The starting design is an 83-residue minibinder that lays its third and fourth helices, and the loop between them, against sulfurtransferase complex subunit TusC from Larsenimonas.

Target sequence: MTRKTLIIVRHPPHGSSWAREGIEAVLVGGALGVPVDVLFDGDGIFCLLPGQEAGALGQKGTLPMLKAFPMYDIDTVLVSRPALEARGLKADALAIDGDVVEPRDCLAHYHSILTF

Starting sequence: DIIDELLEAYYREDVERFLALFKEILQEIIQSKKGDYPQAIFDLYLELMRRIAKSENDSEYSYEIRKAALKLIKEVAREAQRQ

Here is the predicted structure of the unmutated complex.
């Protein structure tokens, strides 16, 4: 039986390590061949904005990790439509080409859901 | 307990010991779980991250050791796939 995992990133890229931890978990799943998708919801959609370059430490930017997804066989990036609308953002403002979804419609497809 | 040893090495900033222990655990999982090892390693990684204090996750040391752990997972998984 195939177990499919959804990682939901709800924390912004700054102020804590939560978002980076979630994205790292997706990369680990990809490296192992575990079926994993990622959904950016809430403040997590800020991880997808341009200009999320390295800060003072350089290596802590979340956008470079997202751009590494193809090398880890991660093809699906989901983006919450309600999160975009609540924050006045459009999909064309994002640096990552993701599938805009209603989270409510996709959660039932997963056996395991982890929130970051 | 071997997870406790991993955490002790992590908090002592003993990178070499942490990576050596982590590699041993990964190899044991691959040998004992046969075709199920990817999920077991994934669950181990998640458990380790949950046990590490959140204030420790933004240190230069924490970032470097997690990067090294990810590379080790990828390397071990690739070697196992060649079998």
């Amino acid at each position: 039986m195939t177990r499919k995992t959804l990682i939901i990133v709800r924390h912004p890229p700054h102020g804590s390590s939560w978002a980076r931890e979630g994205i790292e978990a997706v990369l680990v799943g990809g490296a192992l061949g575990v079926p994993v998708d990622v959904l950016f919801d809430g403040d997590g959609i800020f991880c997808l904005l341009p200009g999320q370059e390295a800060g003072a430490l350089g290596q802590k930017g979340t956008l470079p990790m997202l751009k590494a997804f193809p090398m880890y066989d991660i093809d699906t990036v989901l983006v919450s439509r309600p999160a975009l609308e609540a924050r006045g953002l459009k999909a064309d403002a994002l640096a990552i080409d993701g599938d805009v979804v209603e989270p409510r419609d996709c959660l039932a497809h997963y056996h395991s859901i982890l929130t970051f | 307990d071997i997870i406790d040893e991993l955490l002790e090495a992590y908090y002592r900033e003993d990178v070499e010991r942490f990576l050596a222990l982590f590699k041993e655990i990964l190899q044991e999982i691959i040998q004992s779980k046969k075709g199920d090892y990817p999920q077991a390693i994934f669950d181990l990684y998640l458990e380790l991250m949950r046990r590490i204090a959140k204030s420790e996750n933004d240190s230069e040391y924490s970032y470097e050791i997690r990067k090294a752990a990810l590379k080790l997972i990828k390397e071990v998984a690739r070697e196992a796939q060649r079998q």

All structures and effects on binding here are computed by a model, not measured.

On the binder, Phe42, Tyr45, Leu70 and Ile73 cover a nonpolar patch around target Val28. Binder Asp43, Lys54, Asp58 and Arg66 form salt bridges with target Arg3, Glu21, Arg20 and Glu24, respectively. Below, residues are the binder's unless marked as the target's. Each design modifies the baseline, the best design so far, and only improvements carry forward.

## Design 1

What happens with Asp43Gln, Asp58Tyr and Ile73Trp together?

Prediction: Binding becomes far less likely. The changes remove two acids that paired with target Arg3 and Arg20, and add bulk beside target Val28 and Leu32. The model cannot place this binder reliably, so the cause stays uncertain.

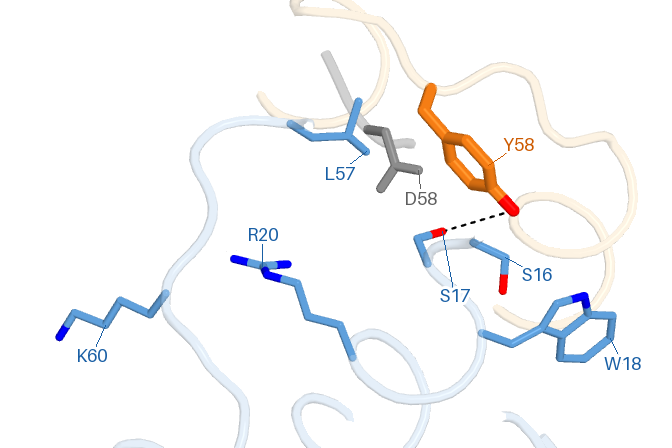
Asp58Tyr, old side chain gray and new orange, with target residues including Ser17, Arg20 and Lys60 in blue. Throughout, dashed lines are the polar contacts of just the one model drawn; the text goes by what most predictions agree on, which may be fewer bonds.

## Design 2

How do Ile41Leu, Lys54Met and Glu60His fare?

Prediction: This design is less likely to bind. Leu41 still meets target Leu32, but Met54 gives up target Trp18 and Glu21, and His60 loses a faint touch on target Leu57. The binder shifts, and Asp58's salt bridge breaks. No single change can be blamed.

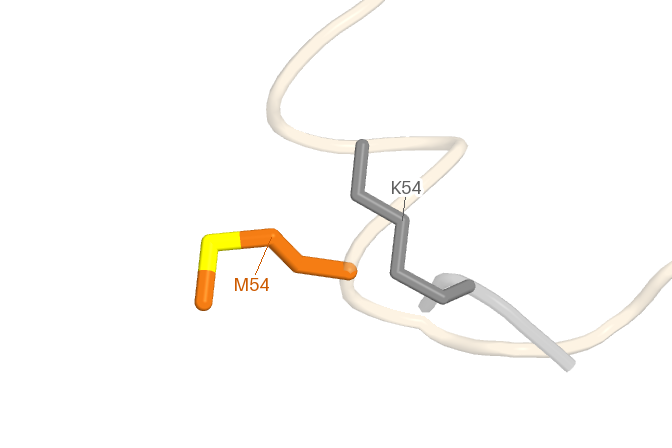
Lys54Met, with the old binder overlaid on the new pose.

## Design 3

What does Leu46Tyr do in helix 3?

Prediction: It lowers the modelled chance of binding. Tyrosine keeps target Leu114 and reaches target Phe116, while Gln39 stops resting against target Arg3. The smaller, nonpolar leucine may simply fit better.

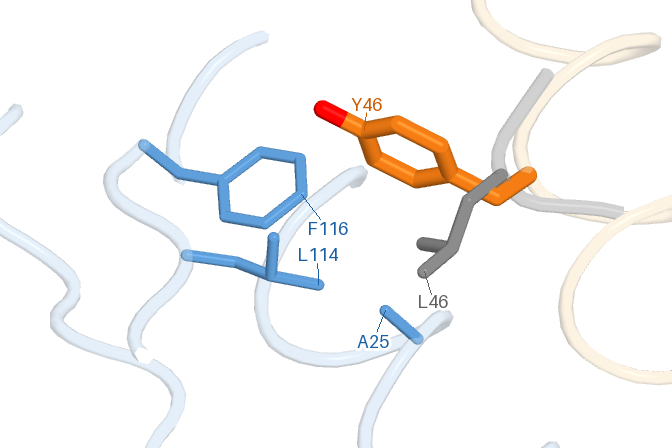
Leu46Tyr with target Ala25, Leu114 and Phe116.

## Design 4

What about Pro38Ser, earlier in that helix?

Prediction: Binding is about as likely as before. Serine stays against target Leu32 and adds a hydrogen bond to its backbone, with no evident benefit. Pro38 stays.

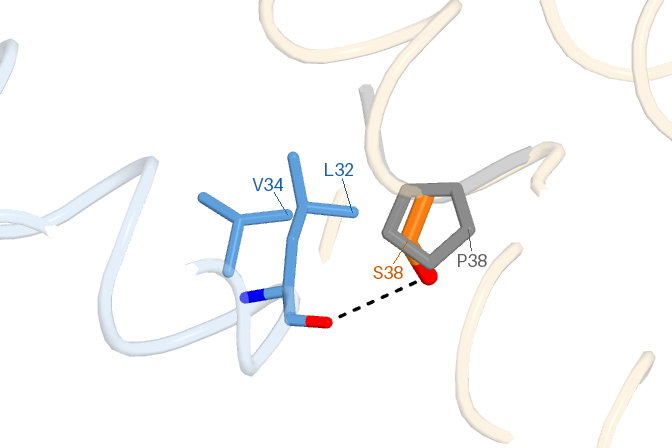
Pro38Ser beside target Leu32 and Val34.

## Design 5

What if Lys54Glu reverses a loop charge?

Prediction: The odds of binding hardly move. Position 54 leaves target Trp18 and Glu21, and Asp58 loses its salt bridge. Arg66 now pairs with target Glu21, which may compensate.

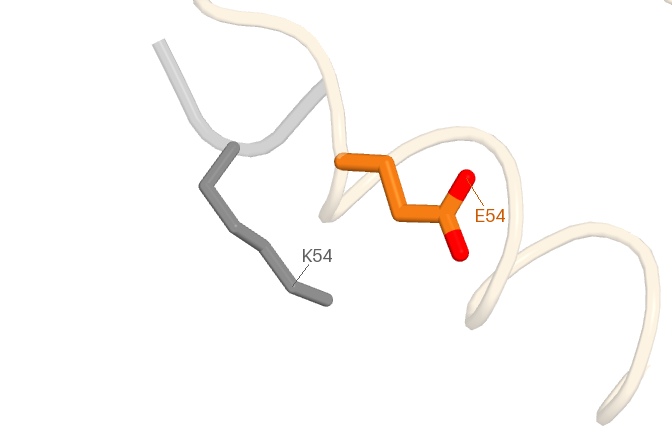
Lys54Glu, with the earlier binder superimposed on the new pose.

## Design 6

How does Arg66Tyr in helix 4 compare?

Prediction: By the model, it is more likely to bind, and it becomes the baseline. Arginine paired with target Glu24 but sat near the positive target Arg20. Tyrosine lies against target Glu24 and Val28, while Ser62 gains a hydrogen bond to target Arg20. Less repulsion and new nonpolar contact plausibly outweigh the lost salt bridge.

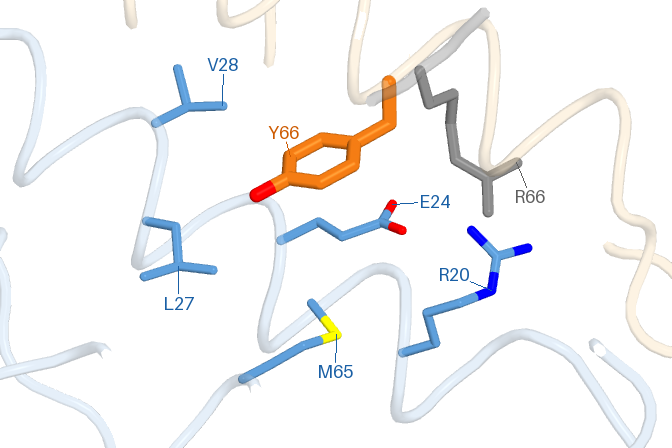
Arg66Tyr among target Arg20, Glu24, Leu27 and Val28.

## Design 7

What follows from Arg50Gln in helix 3?

Prediction: Binding is less likely. Arginine had no stable target partner, whereas glutamine touches target Leu114 and Phe116 and hydrogen-bonds to the backbone of target Thr115. Meanwhile Phe42 loses target Val28 and Leu32, suggesting that the new contacts cost more valuable ones.

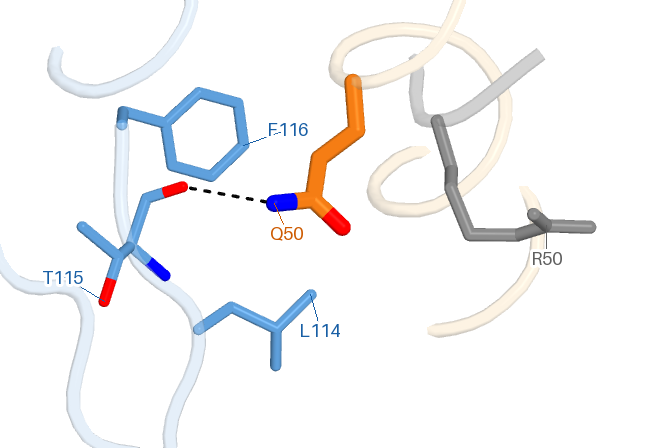
Arg50Gln with target Leu114, Thr115 and Phe116.

## Design 8

How does Glu64Tyr in helix 4 affect binding?

Prediction: Its likelihood is essentially unchanged. Neither side chain engages the target consistently, and although Tyr63 gains contact with target Lys60, the baseline stands.

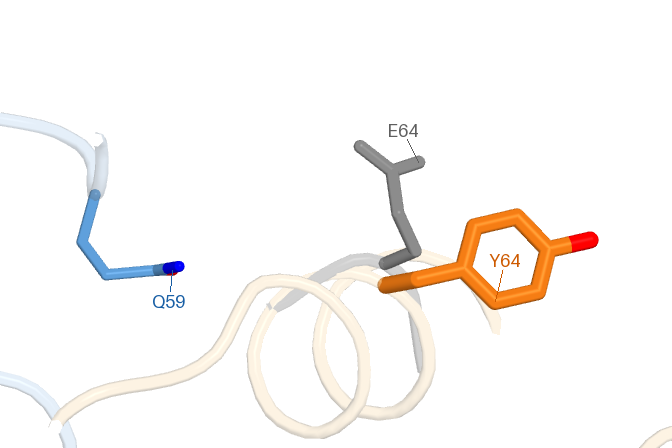
Glu64Tyr near target Gln59.

## Design 9

What do Lys54Leu, Asp58Thr and Lys74Phe do together?

Prediction: They leave the design far less likely to bind. Leu54 trades target Trp18 for a backbone hydrogen bond with target Ser17, and Thr58 loses the salt bridge to target Arg20. Phe74 gains target Val28 and Ala31 but drops a hydrogen bond to target Tyr72. The lost polar pairings may dominate, though the changes are not separated.

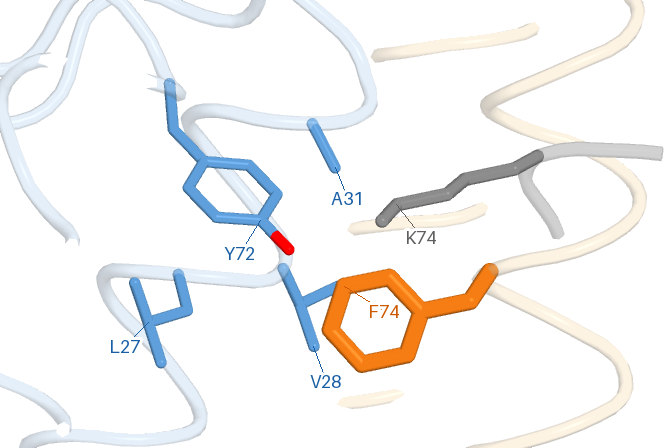
Lys74Phe with target Leu27, Val28, Ala31 and Tyr72.

## Design 10

What if Tyr66Trp enlarges the ring?

Prediction: The model finds binding less likely. Tyrosine rested on target Glu24 and Val28, but tryptophan only grazes the former, and Ser62's hydrogen bond to target Arg20 disappears. The larger ring probably fits poorly.

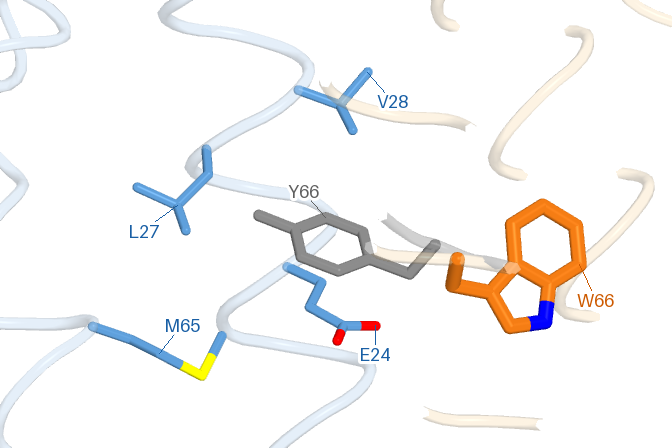
Tyr66Trp beside target Glu24, Leu27, Val28 and Met65.

## Design 11

How do Asn57Pro, Ser62Gln and Leu70Arg fare?

Prediction: Binding becomes far more likely, and all three enter the baseline. Asn57 only brushed target Gly15, whereas Pro57 sits against target Leu57. The longer Gln62 hydrogen-bonds to target Ser17 and Glu21 as well as Arg20. Arg70 keeps leucine's contact with target Val28, reaches target Leu27, pairs with target Glu24 and hydrogen-bonds to target Tyr72.

Arginine's nonpolar stem and charged tip seem suited to this border between greasy and acidic surface. Tyr45 also gains a hydrogen bond to target Glu24. The credit belongs to the changes as a group.

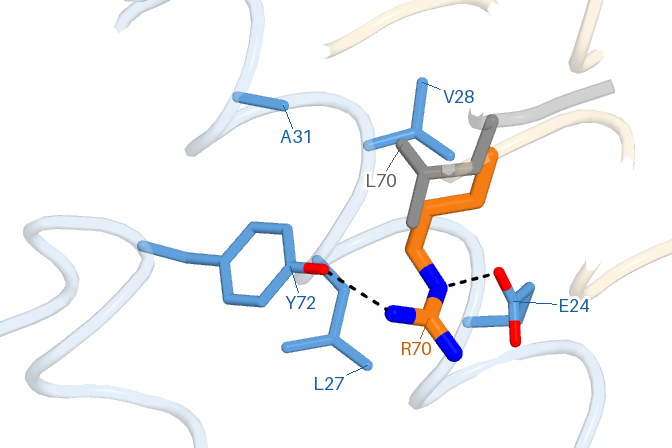
Leu70Arg among target Glu24, Leu27, Val28 and Tyr72.

## Design 12

What comes of Ala53Leu, Asp58Asn and Tyr63Glu?

Prediction: The chance of binding falls sharply. Leu53 newly reaches target Trp18 and Phe116. Asn58 loses the salt bridge to target Arg20, while Glu63 forms one where tyrosine only touched. The binder shifts, taking Tyr45 and Met49 off target Glu24, a loss the new contacts apparently cannot offset.

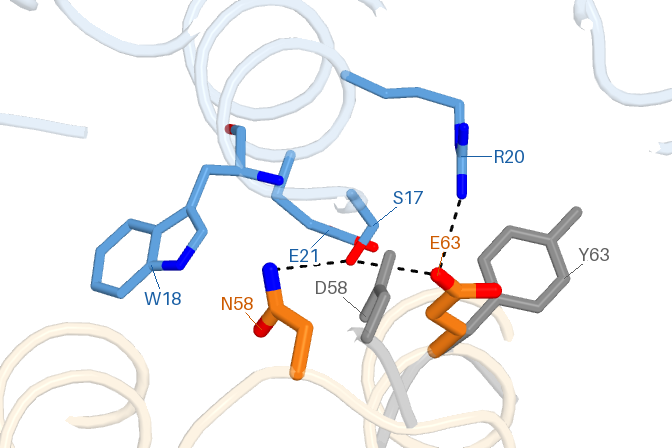
Asp58Asn and Tyr63Glu with target Ser17, Trp18, Arg20 and Glu21, the old binder overlaid on the new pose.

## Design 13

What does Arg50Gln do on this baseline?

Prediction: It makes binding far less likely. Glutamine again finds target Leu114 where arginine had no lasting contact. The binder moves, and Tyr45 and Met49 leave target Glu24. Both tests suggest that Gln50 draws helix 3 out of a better position.

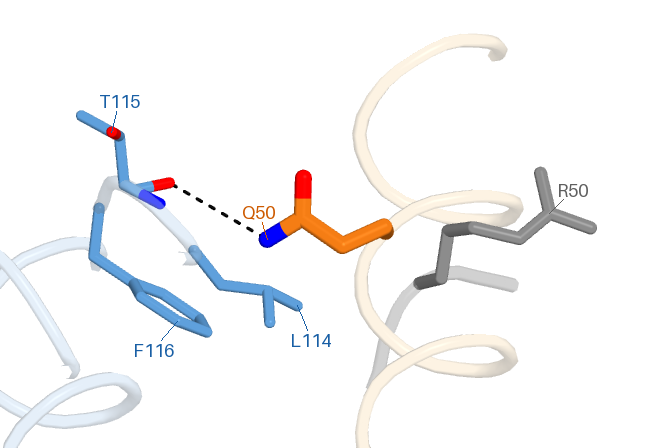
Arg50Gln beside target Leu114, Thr115 and Phe116.

## Design 14

What about Asp58Ser alone?

Prediction: This design is far less likely to bind. Aspartate nestled against target Ser16 and Ser17 and paired with target Arg20, while serine offers only a hydrogen bond to target Ser17. This isolates position 58 and suggests that its charge anchors the loop here, although Design 5 tolerated losing the bridge with aspartate still present.

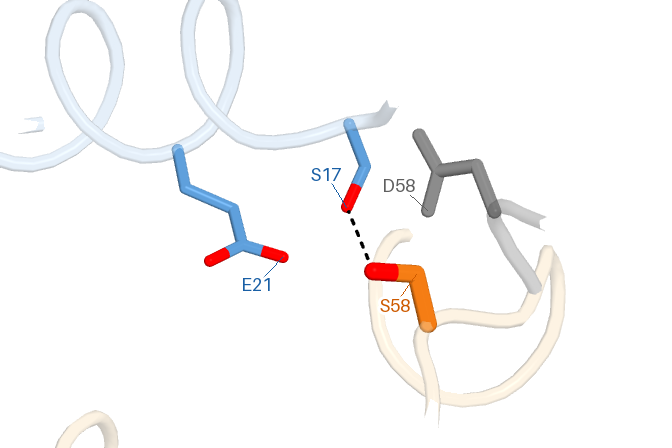
Asp58Ser with target Ser17 and Glu21, the old binder overlaid on the new pose.

## Design 15

How does Pro38Ala compare?

Prediction: Binding is about equally likely, so the baseline stays. Alanine touches target Leu32 as proline does, and Gln62 loses its hydrogen bond to target Glu21 at no clear cost.

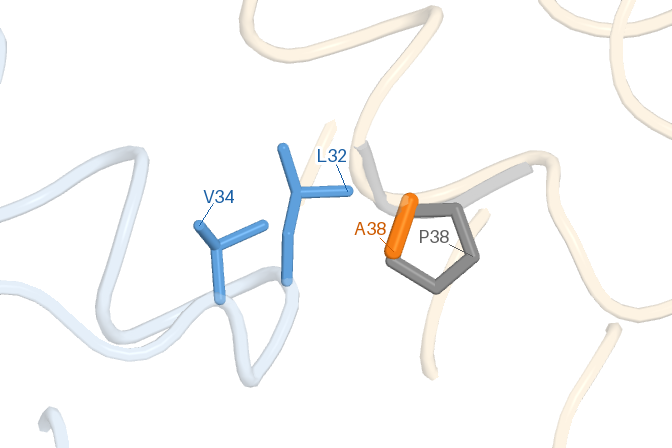
Pro38Ala beside target Leu32 and Val34.

## Design 16

What does Ala53Leu do by itself in the loop?

Prediction: By the model, binding is much less likely. Alanine had no regular partner, but leucine reaches target Trp18 and Phe116. As in Design 12, the binder shifts and Tyr45 and Met49 lose target Glu24, so the extra bulk probably displaces helix 3.

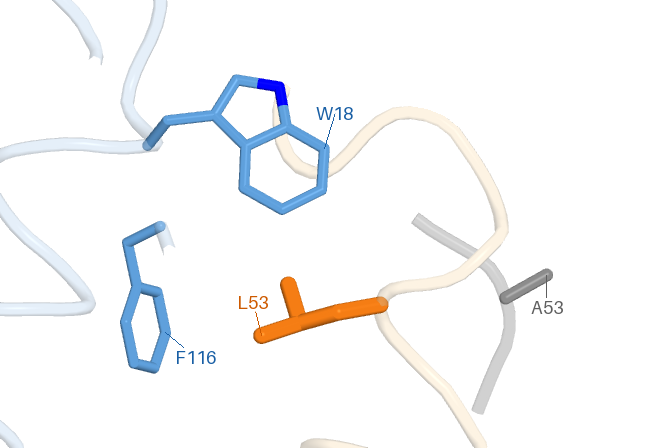
Ala53Leu with target Trp18 and Phe116, the old binder overlaid on the new pose.

## What does this target want?

The best overall is Design 11, which carries Asn57Pro, Ser62Gln, Arg66Tyr and Leu70Arg and is predicted to be far more likely to bind than the start.

Final sequence: DIIDELLEAYYREDVERFLALFKEILQEIIQSKKGDYPQAIFDLYLELMRRIAKSEPDSEYQYEIYKAARKLIKEVAREAQRQ

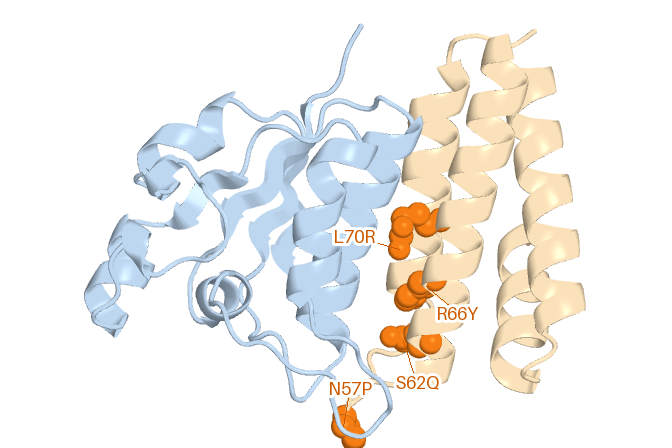
The final complex, target pale blue and binder pale orange, with side chains that differ from the start as orange spheres.

The predictions favor nonpolar cover for target Val28 and Leu32, supplied here by Ile41, Phe42, Tyr45 and Ile73, next to polar partners for target Arg20, Glu21 and Glu24. Single changes support aspartate at 58 and tyrosine, rather than arginine or tryptophan, at 66. Proline at 57, a hydrogen-bonding glutamine at 62 and a long, positive arginine at 70 are favored as a set.

Positions 38 and 64 tolerate the changes tried. The predictions disfavor tyrosine at 46, glutamine at 50 and leucine at 53, each of which gains contact around target Leu114 or Phe116 while contacts elsewhere are lost. Keeping helix 3 seated over target Glu24 and Val28 appears to matter more than reaching that extra surface.